Side-chain choices for a nanobody against an alkylhydroperoxidase

The target is an alkylhydroperoxidase from Pseudonocardiaceae. Its site is mostly helical, with flanking loops, and mixes hydrophobic and charged side chains.

Target sequence: MLDPGKGAAFTALGELAKAAEENSSLSSGLRELIKLRCSQLNGCEYCVRLHSAHREEAPELFDNLPEWRTHPAFTGRERAALALAEAVTLVHAGQVSRPLLEAAMREFGEAGTRELLWIAIVINSYNRLAISTRFA

Starting nanobody: QVQLVESGGGLVRTGGSLRLSCAASGSNFLNLVYKWYRQAPGLQREWIATIDGFGSIFYASSVEGRFTGSRENEETVYLYLNNLEPEDTAVYYCEVEDVEEEESYWGQGTQVTVSS

Folding the sequences together gives this model.
């Protein structure tokens, strides 16, 4: 099995991941929900197991994450973040619409929305690496 | 078999800082999830933070902004405890979960004492 954790590119991805979350205005819990949801959408079983381990203080959100659009535990702020993260993940199936981006900017401001986008991009990169190498 | 070594506790004045460490070996670090807990006398054990092998972190709301976790190498996770208050006095424990083996290992704990 090809080891995804070797090489300079993997190291650089880790540095990008740190940069994407450094001094983030998003709570660590929201960031983990984004990472888990992107991982679910991409079907990365390893990534889902890993990020599901972060469920301690918010088990209801983590356990019901696939139903975030309708489940009453999710706030409007969380829904805006998840909607944007899903659109980034599924960019091949549609664009990130202007209304979606504007909704995120209302909740998170310009800087927070930029952070959201980068977190989603970074986790998608990890998802692709793990899936392509069949890491488990 | 994962082997676990905790360290870094001690006595510090209010407003001070400490660095706790949890070193785990004997497994692929990408599969390891490190969880920090604390327990004050007479209270239930409290989850503080979870850090995975990629360095992703989820903090308890009670400590977010004051405590910072990081993974510096393939074996060791650090928890930086900043701006400590007497209420942070507790034994701090590291639990390491291997998400592939579905096994967990616990450290013996390290005492943190914050004086006025």
């Amino acid at each position: 099995m090809l080891d995804p954790g070797k090489g300079a590119a993997f190291t650089a991805l880790g540095e990008l991941a740190k940069a994407a979350e450094e001094n983030s205005s998003l709570s660590s819990g929201l960031r983990e929900l984004i990472k888990l949801r992107c991982s679910q959408l991409n079907g990365c079983e390893y990534c889902v197991r890993l990020h599901s381990a972060h469920r301690e203080e918010a088990p209801e959100l983590f356990d019901n994450l696939p139903e975030w659009r309708t489940h009453p535990a999710f706030t409007g702020r969380e829904r805006a973040a998840l909607a944007l993260a899903e659109a980034v993940t599924l960019v091949h199936a549609g664009q990130v619409s202007r209304p979606l981006l504007e909704a995120a900017m209302r909740e998170f401001g310009e800087a927070g929305t930029r952070e959201l986008l980068w977190i989603a991009i970074v986790i998608n990169s990890y998802n692709r690496l793990a899936i392509s190498t069949r890491f488990a | 078999q994962v082997q676990l070594v905790e360290s870094g506790g001690g006595l510090v004045r209010t407003g001070g800082s400490l660095r706790l460490s949890c070193a785990a070996s004997g497994s692929n670090f990408l599969n390891l999830v490190y969880k920090w807990y604390r327990q004050a006398p007479g209270l239930q054990r409290e989850w503080i933070a979870t850090i995975d092998g990629f360095g992703s972190i989820f903090y308890a709301s009670s400590v977010e902004g004051r405590f910072t976790g990081s993974r510096e190498n393939e074996e060791t996770v650090y928890l930086y405890l900043n701006n400590l208050e007497p209420e942070d006095t507790a034994v701090y424990y590291c639990e390491v979960e291997d998400v592939e083996e579905e096994e967990s290992y616990w450290g013996q704990g390290t005492q943190v004492t914050v004086s006025s």

Numbering runs sequentially along each chain, not by an antibody scheme. All structures and binding outcomes here are computed predictions, not measurements. Each mutant changes one binder residue in the best design so far, initially the starting nanobody.

How should the I57->K mutant, in CDR2, rank against the starting design?

Prediction: Below it. Isoleucine and lysine both only graze target S28, R31, E32 and H54, so the new charge finds no partner. Elsewhere, binder Y37 loses its hydrogen bond to target E56, which may contribute to the decline.

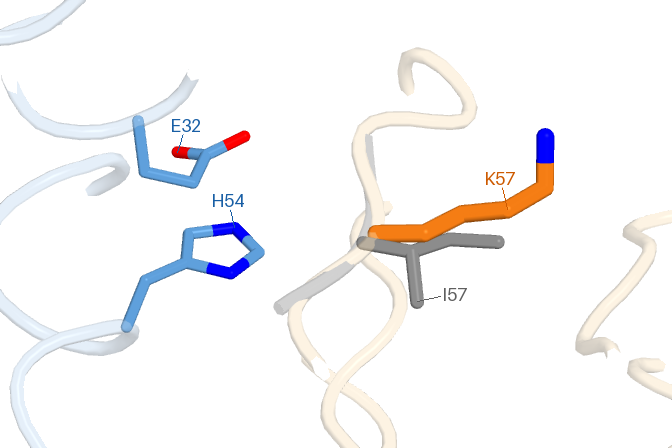
I57->K near target E32 and H54, with the old side chain gray, the new one orange and target residues blue. These views use one predicted model apiece and draw its polar contacts as dashes; only those that persist from model to model count as bonds in the text.

Is the T50->I mutant, in CDR2, a better binder than the best design so far?

Prediction: No, it is far poorer. The threonine rests against target H54, whereas the mutant cannot be placed on the target with confidence. Isoleucine is larger and lacks the hydroxyl, and either difference could matter.

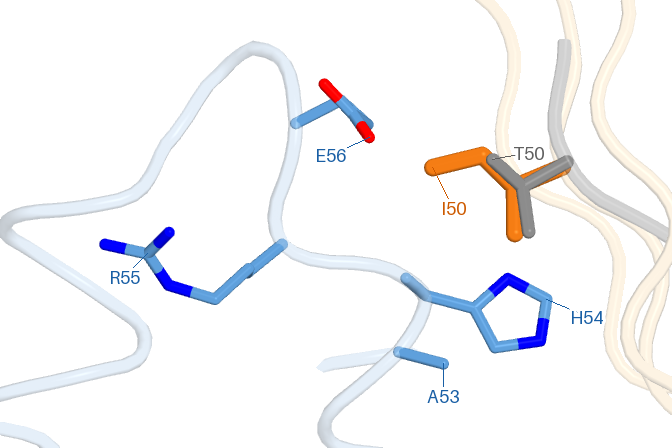
T50->I laid onto the earlier design's pose, with target A53, H54, R55 and E56.

Is the effect of V33->T, in CDR1, on affinity positive, negative or null?

Prediction: Strongly negative. Valine sits against target A53, while threonine leaves it and merely brushes target L50. Binder F58 gains contact with target R55, but binder Y37 loses its hydrogen bond to target E56. Since valine and threonine are similar in shape, this spot probably needs a nonpolar group.

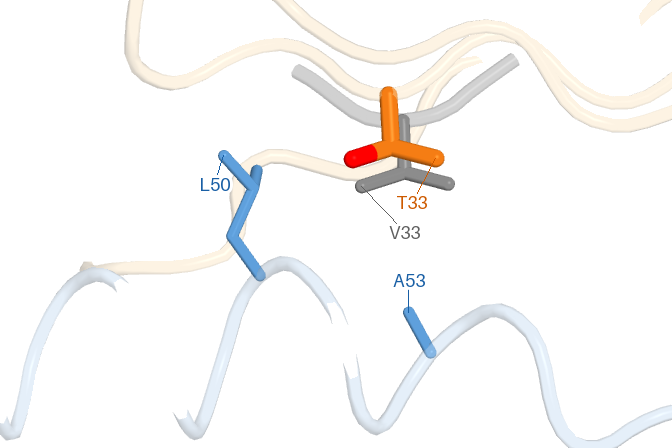
V33->T with target L50 and A53.

Where does the V99->I mutant, in CDR3, rank against the best design so far?

Prediction: Above it. Valine hardly reaches target R49, L50 and A53, whereas isoleucine settles against target Y46, R49 and L50. Its extra carbon seems to close a gap, outweighing the lost contact between binder E100 and target A136. I99 is carried forward.

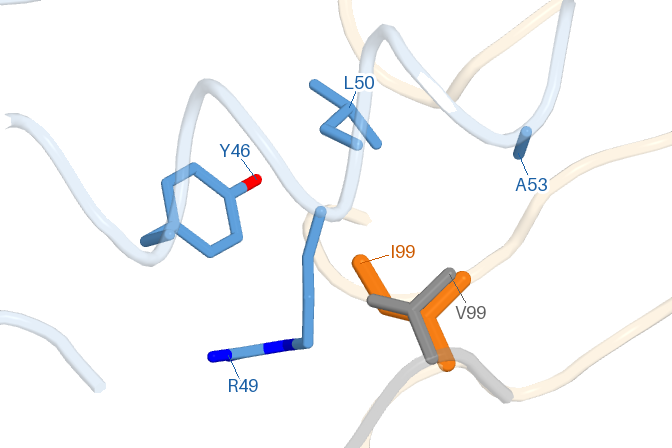
V99->I with target Y46, R49, L50 and A53.

Does Y59->W, in CDR2, make a better binder?

Prediction: No, a poorer one. Both residues hydrogen-bond to target S28 through their backbone, but only tyrosine also nestles against it. Binder F58 loses contact with target A58 as well, suggesting that the larger ring disturbs the local fit.

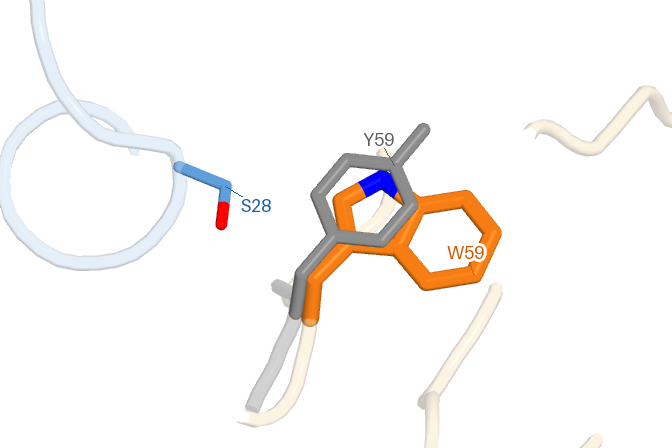
Y59->W with target S28.

What is the effect of D52->Y, in CDR2, on affinity?

Prediction: Strongly negative. The aspartate lies near the like charge of target E32, but it also fits against target L50 and H54 and hydrogen-bonds to the histidine. With tyrosine, no reliable binding arrangement emerges. Its bulk probably costs more than removing the repulsion could repay.

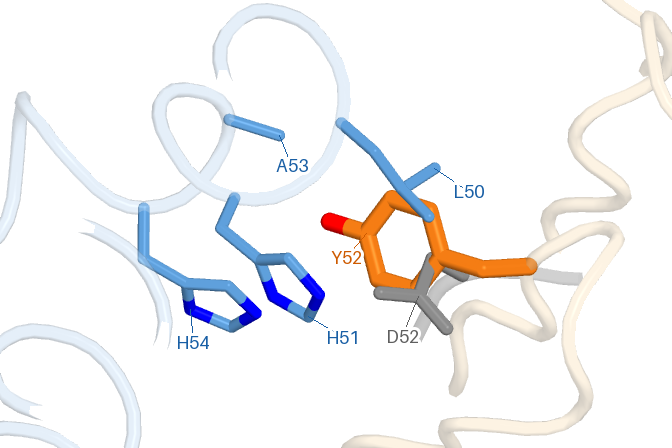
D52->Y with target L50, H51, A53 and H54.

How should the N31->I mutant, in CDR1, be ranked?

Prediction: Below the best design so far. Asparagine skims target Y46, F135 and A136, and isoleucine makes firmer contact with F135. That looks like a gain, so the contacts do not explain the result.

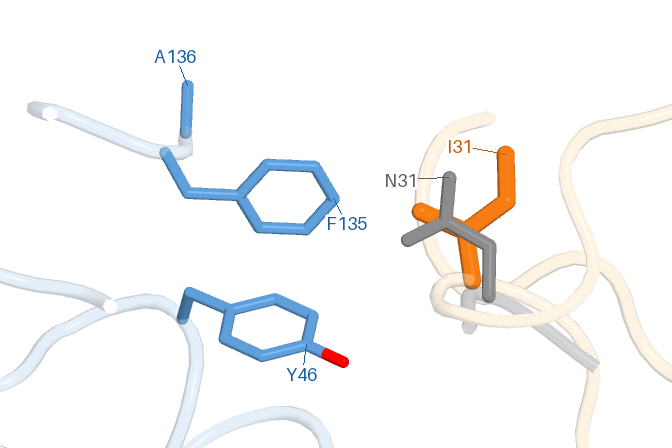
N31->I with target Y46, F135 and A136.

Is the F58->Y mutant, in CDR2, the better binder?

Prediction: No, it is far poorer. Phenylalanine lies among target S28, G29, E32, H54, E57, A58 and F62. Tyrosine loses E57 and A58 and gains no hydrogen bond. This enclosed spot may have no room for a hydroxyl at the tip of the ring.

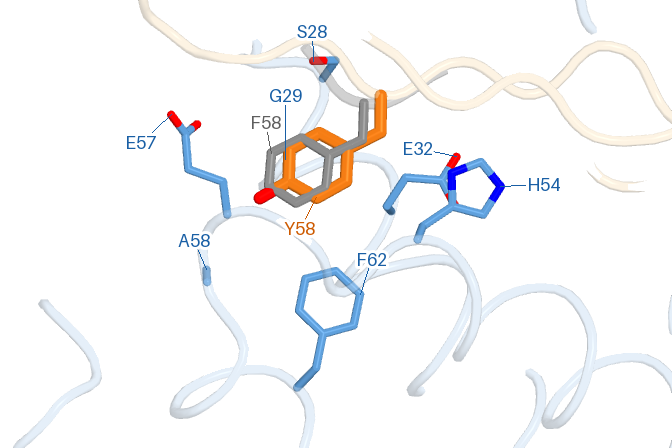
F58->Y with target S28, G29, E32, H54, E57, A58 and F62.

Is the effect of F54->L, in CDR2, on affinity positive, negative or null?

Prediction: Positive. Phenylalanine fills a hydrophobic patch formed by target F10, Y46, L50 and Y126. Leucine keeps all but Y46 in this model, and binder F29 and L30 now reach target F10. The smaller side chain apparently lets CDR1 draw closer. L54 is carried forward alongside I99.

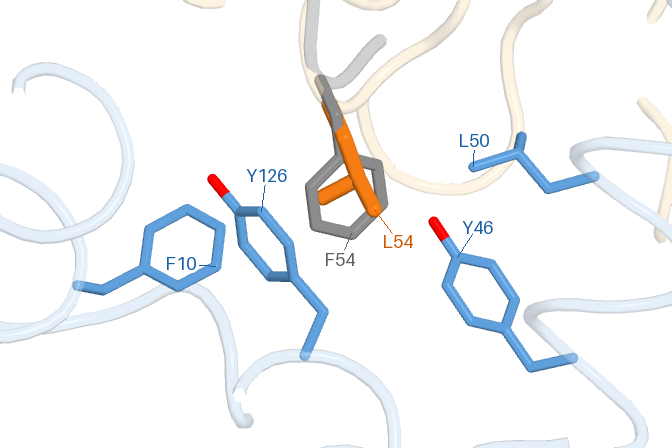
F54->L with target F10, Y46, L50 and Y126.

Where does the N31->F mutant, in CDR1, rank against the best design so far?

Prediction: About level. Asparagine has only glancing contact with target Y46 and F135, while phenylalanine lies against both and against target A136. As with isoleucine, more hydrophobic contact here brings no predicted benefit, so N31 stays.

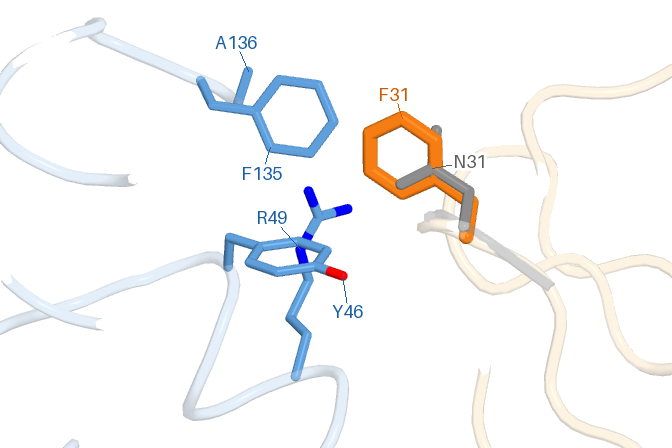
N31->F with target Y46, R49, F135 and A136.

Does F29->G, in CDR1, give a better binder?

Prediction: No, a poorer one. Phenylalanine leans on target F10, and glycine makes no lasting contact with the target. Binder Y59 also loses its packing against target S28. The missing ring probably matters, and glycine may loosen the loop too.

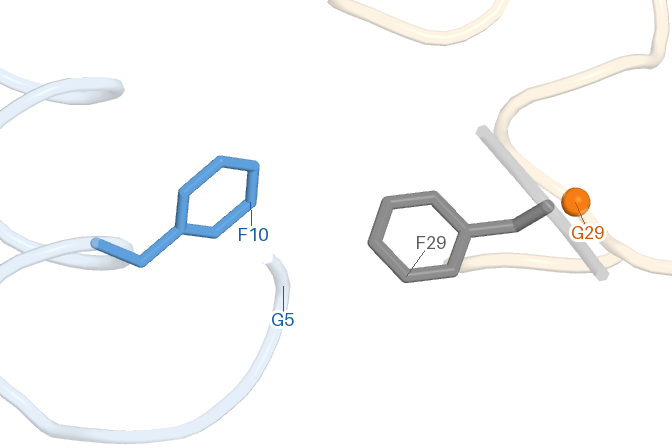
F29->G with target G5 and F10.

What does F58->S, in CDR2, do to affinity?

Prediction: Its effect is positive. Serine gives up the ring's contacts with target S28, G29, E32 and F62, but stays against target H54 and now hydrogen-bonds to it. Binder K35 gains packing against target A53, while binder Y59 loses its packing against target S28. Taken with the tyrosine result, this suggests that a short polar group suits the spot better than a ring. S58 is carried forward.

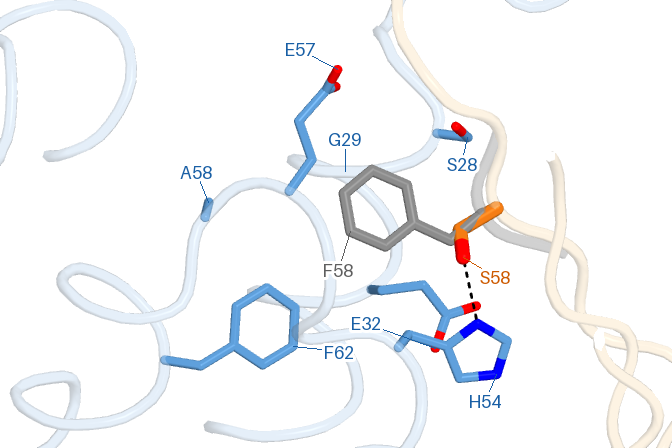
F58->S with target S28, G29, E32, H54, E57, A58 and F62.

How should the I57->L mutant, in CDR2, be ranked?

Prediction: About level with the best design so far. Isoleucine just brushes target S28, R31, E32 and H54, and leucine does the same without R31. This peripheral position seems to tolerate a similar hydrophobic residue better than it does lysine. I57 stays.

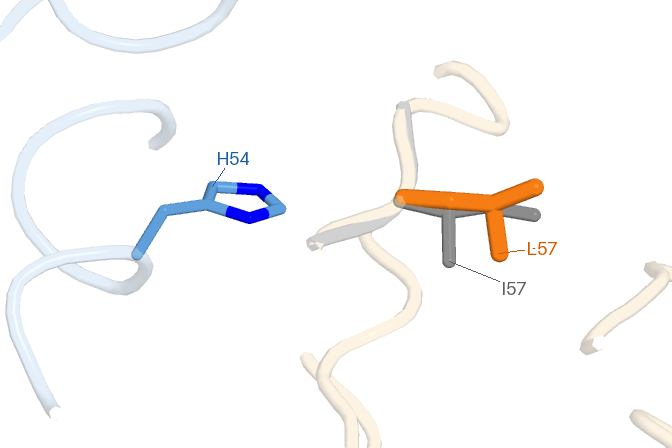
I57->L with target H54.

Is the L30->D mutant, in CDR1, a better binder than the best design so far?

Prediction: No, it is far poorer. Leucine lies against target F10 and F135, and its backbone hydrogen-bonds to target Y46. Aspartate holds none of these. Although binder N31 picks up a hydrogen bond to Y46, binder L54 loses target F10, binder K35 loses its packing against target A53, and binder S61 loses its backbone bond to target E57. A charge probably cannot settle on this aromatic surface, and the disturbance spreads.

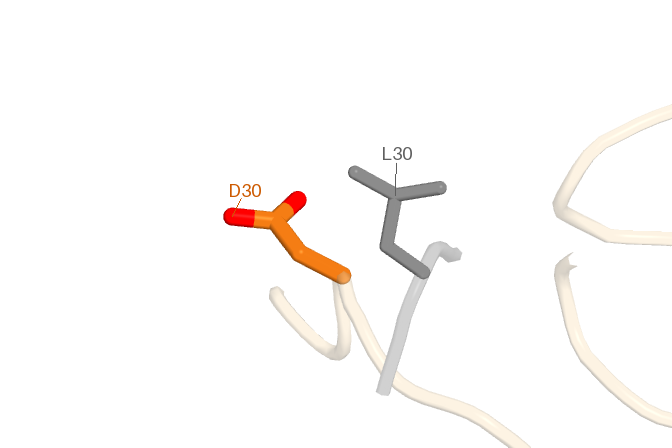
L30->D, with the old binder laid onto the new pose and no target residue close enough to be drawn.

Is the effect of V33->E, in CDR1, on affinity positive, negative or null?

Prediction: Strongly negative. Valine touches target A53, while the glutamate mutant yields no trustworthy model of the complex. Like the threonine result, this points to a need for a small nonpolar side chain.

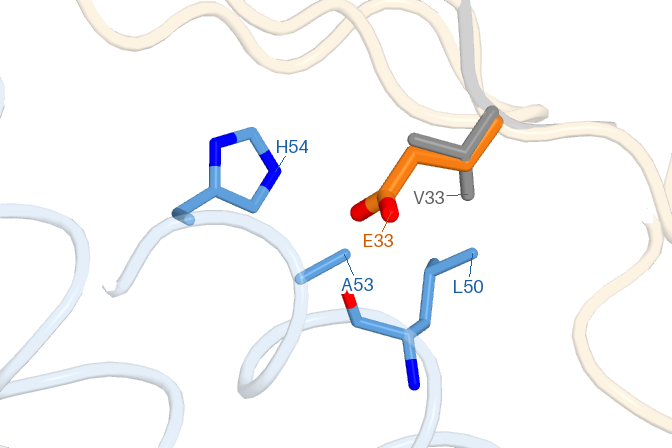
V33->E laid onto the earlier design's pose, with target L50, A53 and H54.

Where does the S58->D mutant, in CDR2, rank against the best design so far?

Prediction: About level. Aspartate preserves serine's contact and hydrogen bond with target H54 and also reaches target S28 and E32. The bond to the histidine may be what counts, since both short polar residues make it and neither ring does. S58 stays.

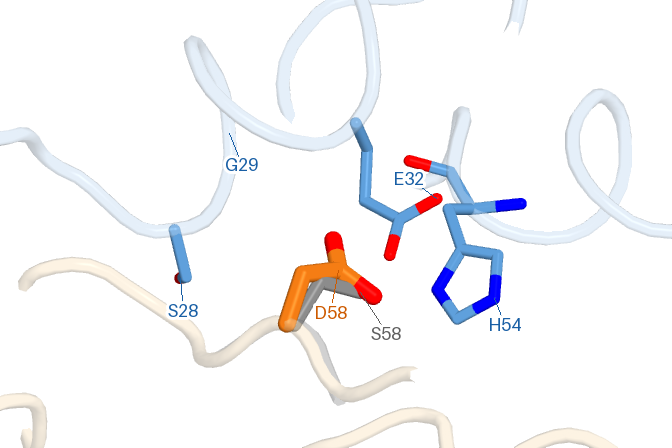
S58->D with target S28, G29, E32 and H54.

The best design overall combines V99->I, F54->L and F58->S. It is predicted to bind far better than the starting nanobody, and its interface is modelled with confidence.

Final nanobody: QVQLVESGGGLVRTGGSLRLSCAASGSNFLNLVYKWYRQAPGLQREWIATIDGLGSISYASSVEGRFTGSRENEETVYLYLNNLEPEDTAVYYCEVEDIEEEESYWGQGTQVTVSS

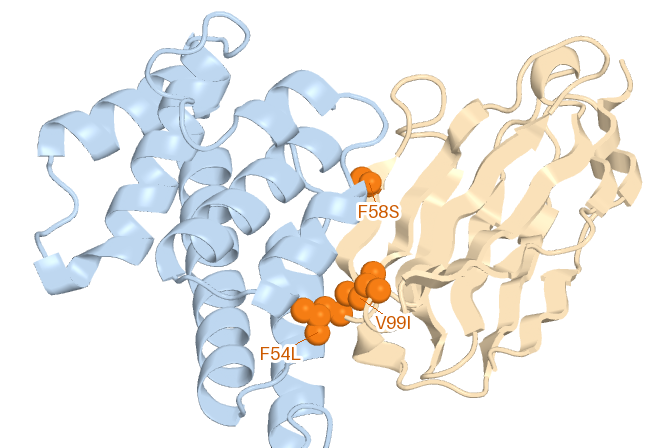
The final complex, with the target pale blue, the binder pale orange and the side chains that differ from the start as orange spheres.

Against the hydrophobic patch around target F10, Y46, L50, Y126 and F135, the predictions favor aliphatic side chains of the right size: leucine at binder positions 30 and 54, and isoleucine at 99, which also reaches target R49. They favor keeping phenylalanine at binder position 29, and valine at 33 against target A53.

Around target H54, they favor short polar residues: threonine at binder position 50, aspartate at 52, and serine or aspartate at 58, with 52 and 58 supplying hydrogen bonds. The final model also has binder K35 in a salt bridge with target E56, and hydrogen bonds from binder S56 to target K35, binder S61 to target E57, and binder Y59 and E64 to target S28. Of these binder positions only 59 is tested, and tyrosine is preferred to tryptophan.

The predictions argue against added bulk at binder positions 50 and 52, rings at 58, polar or charged groups at 30 and 33, and lysine at 57. They give no reason to add hydrophobic surface at binder position 31, where firmer contact brings no predicted gain.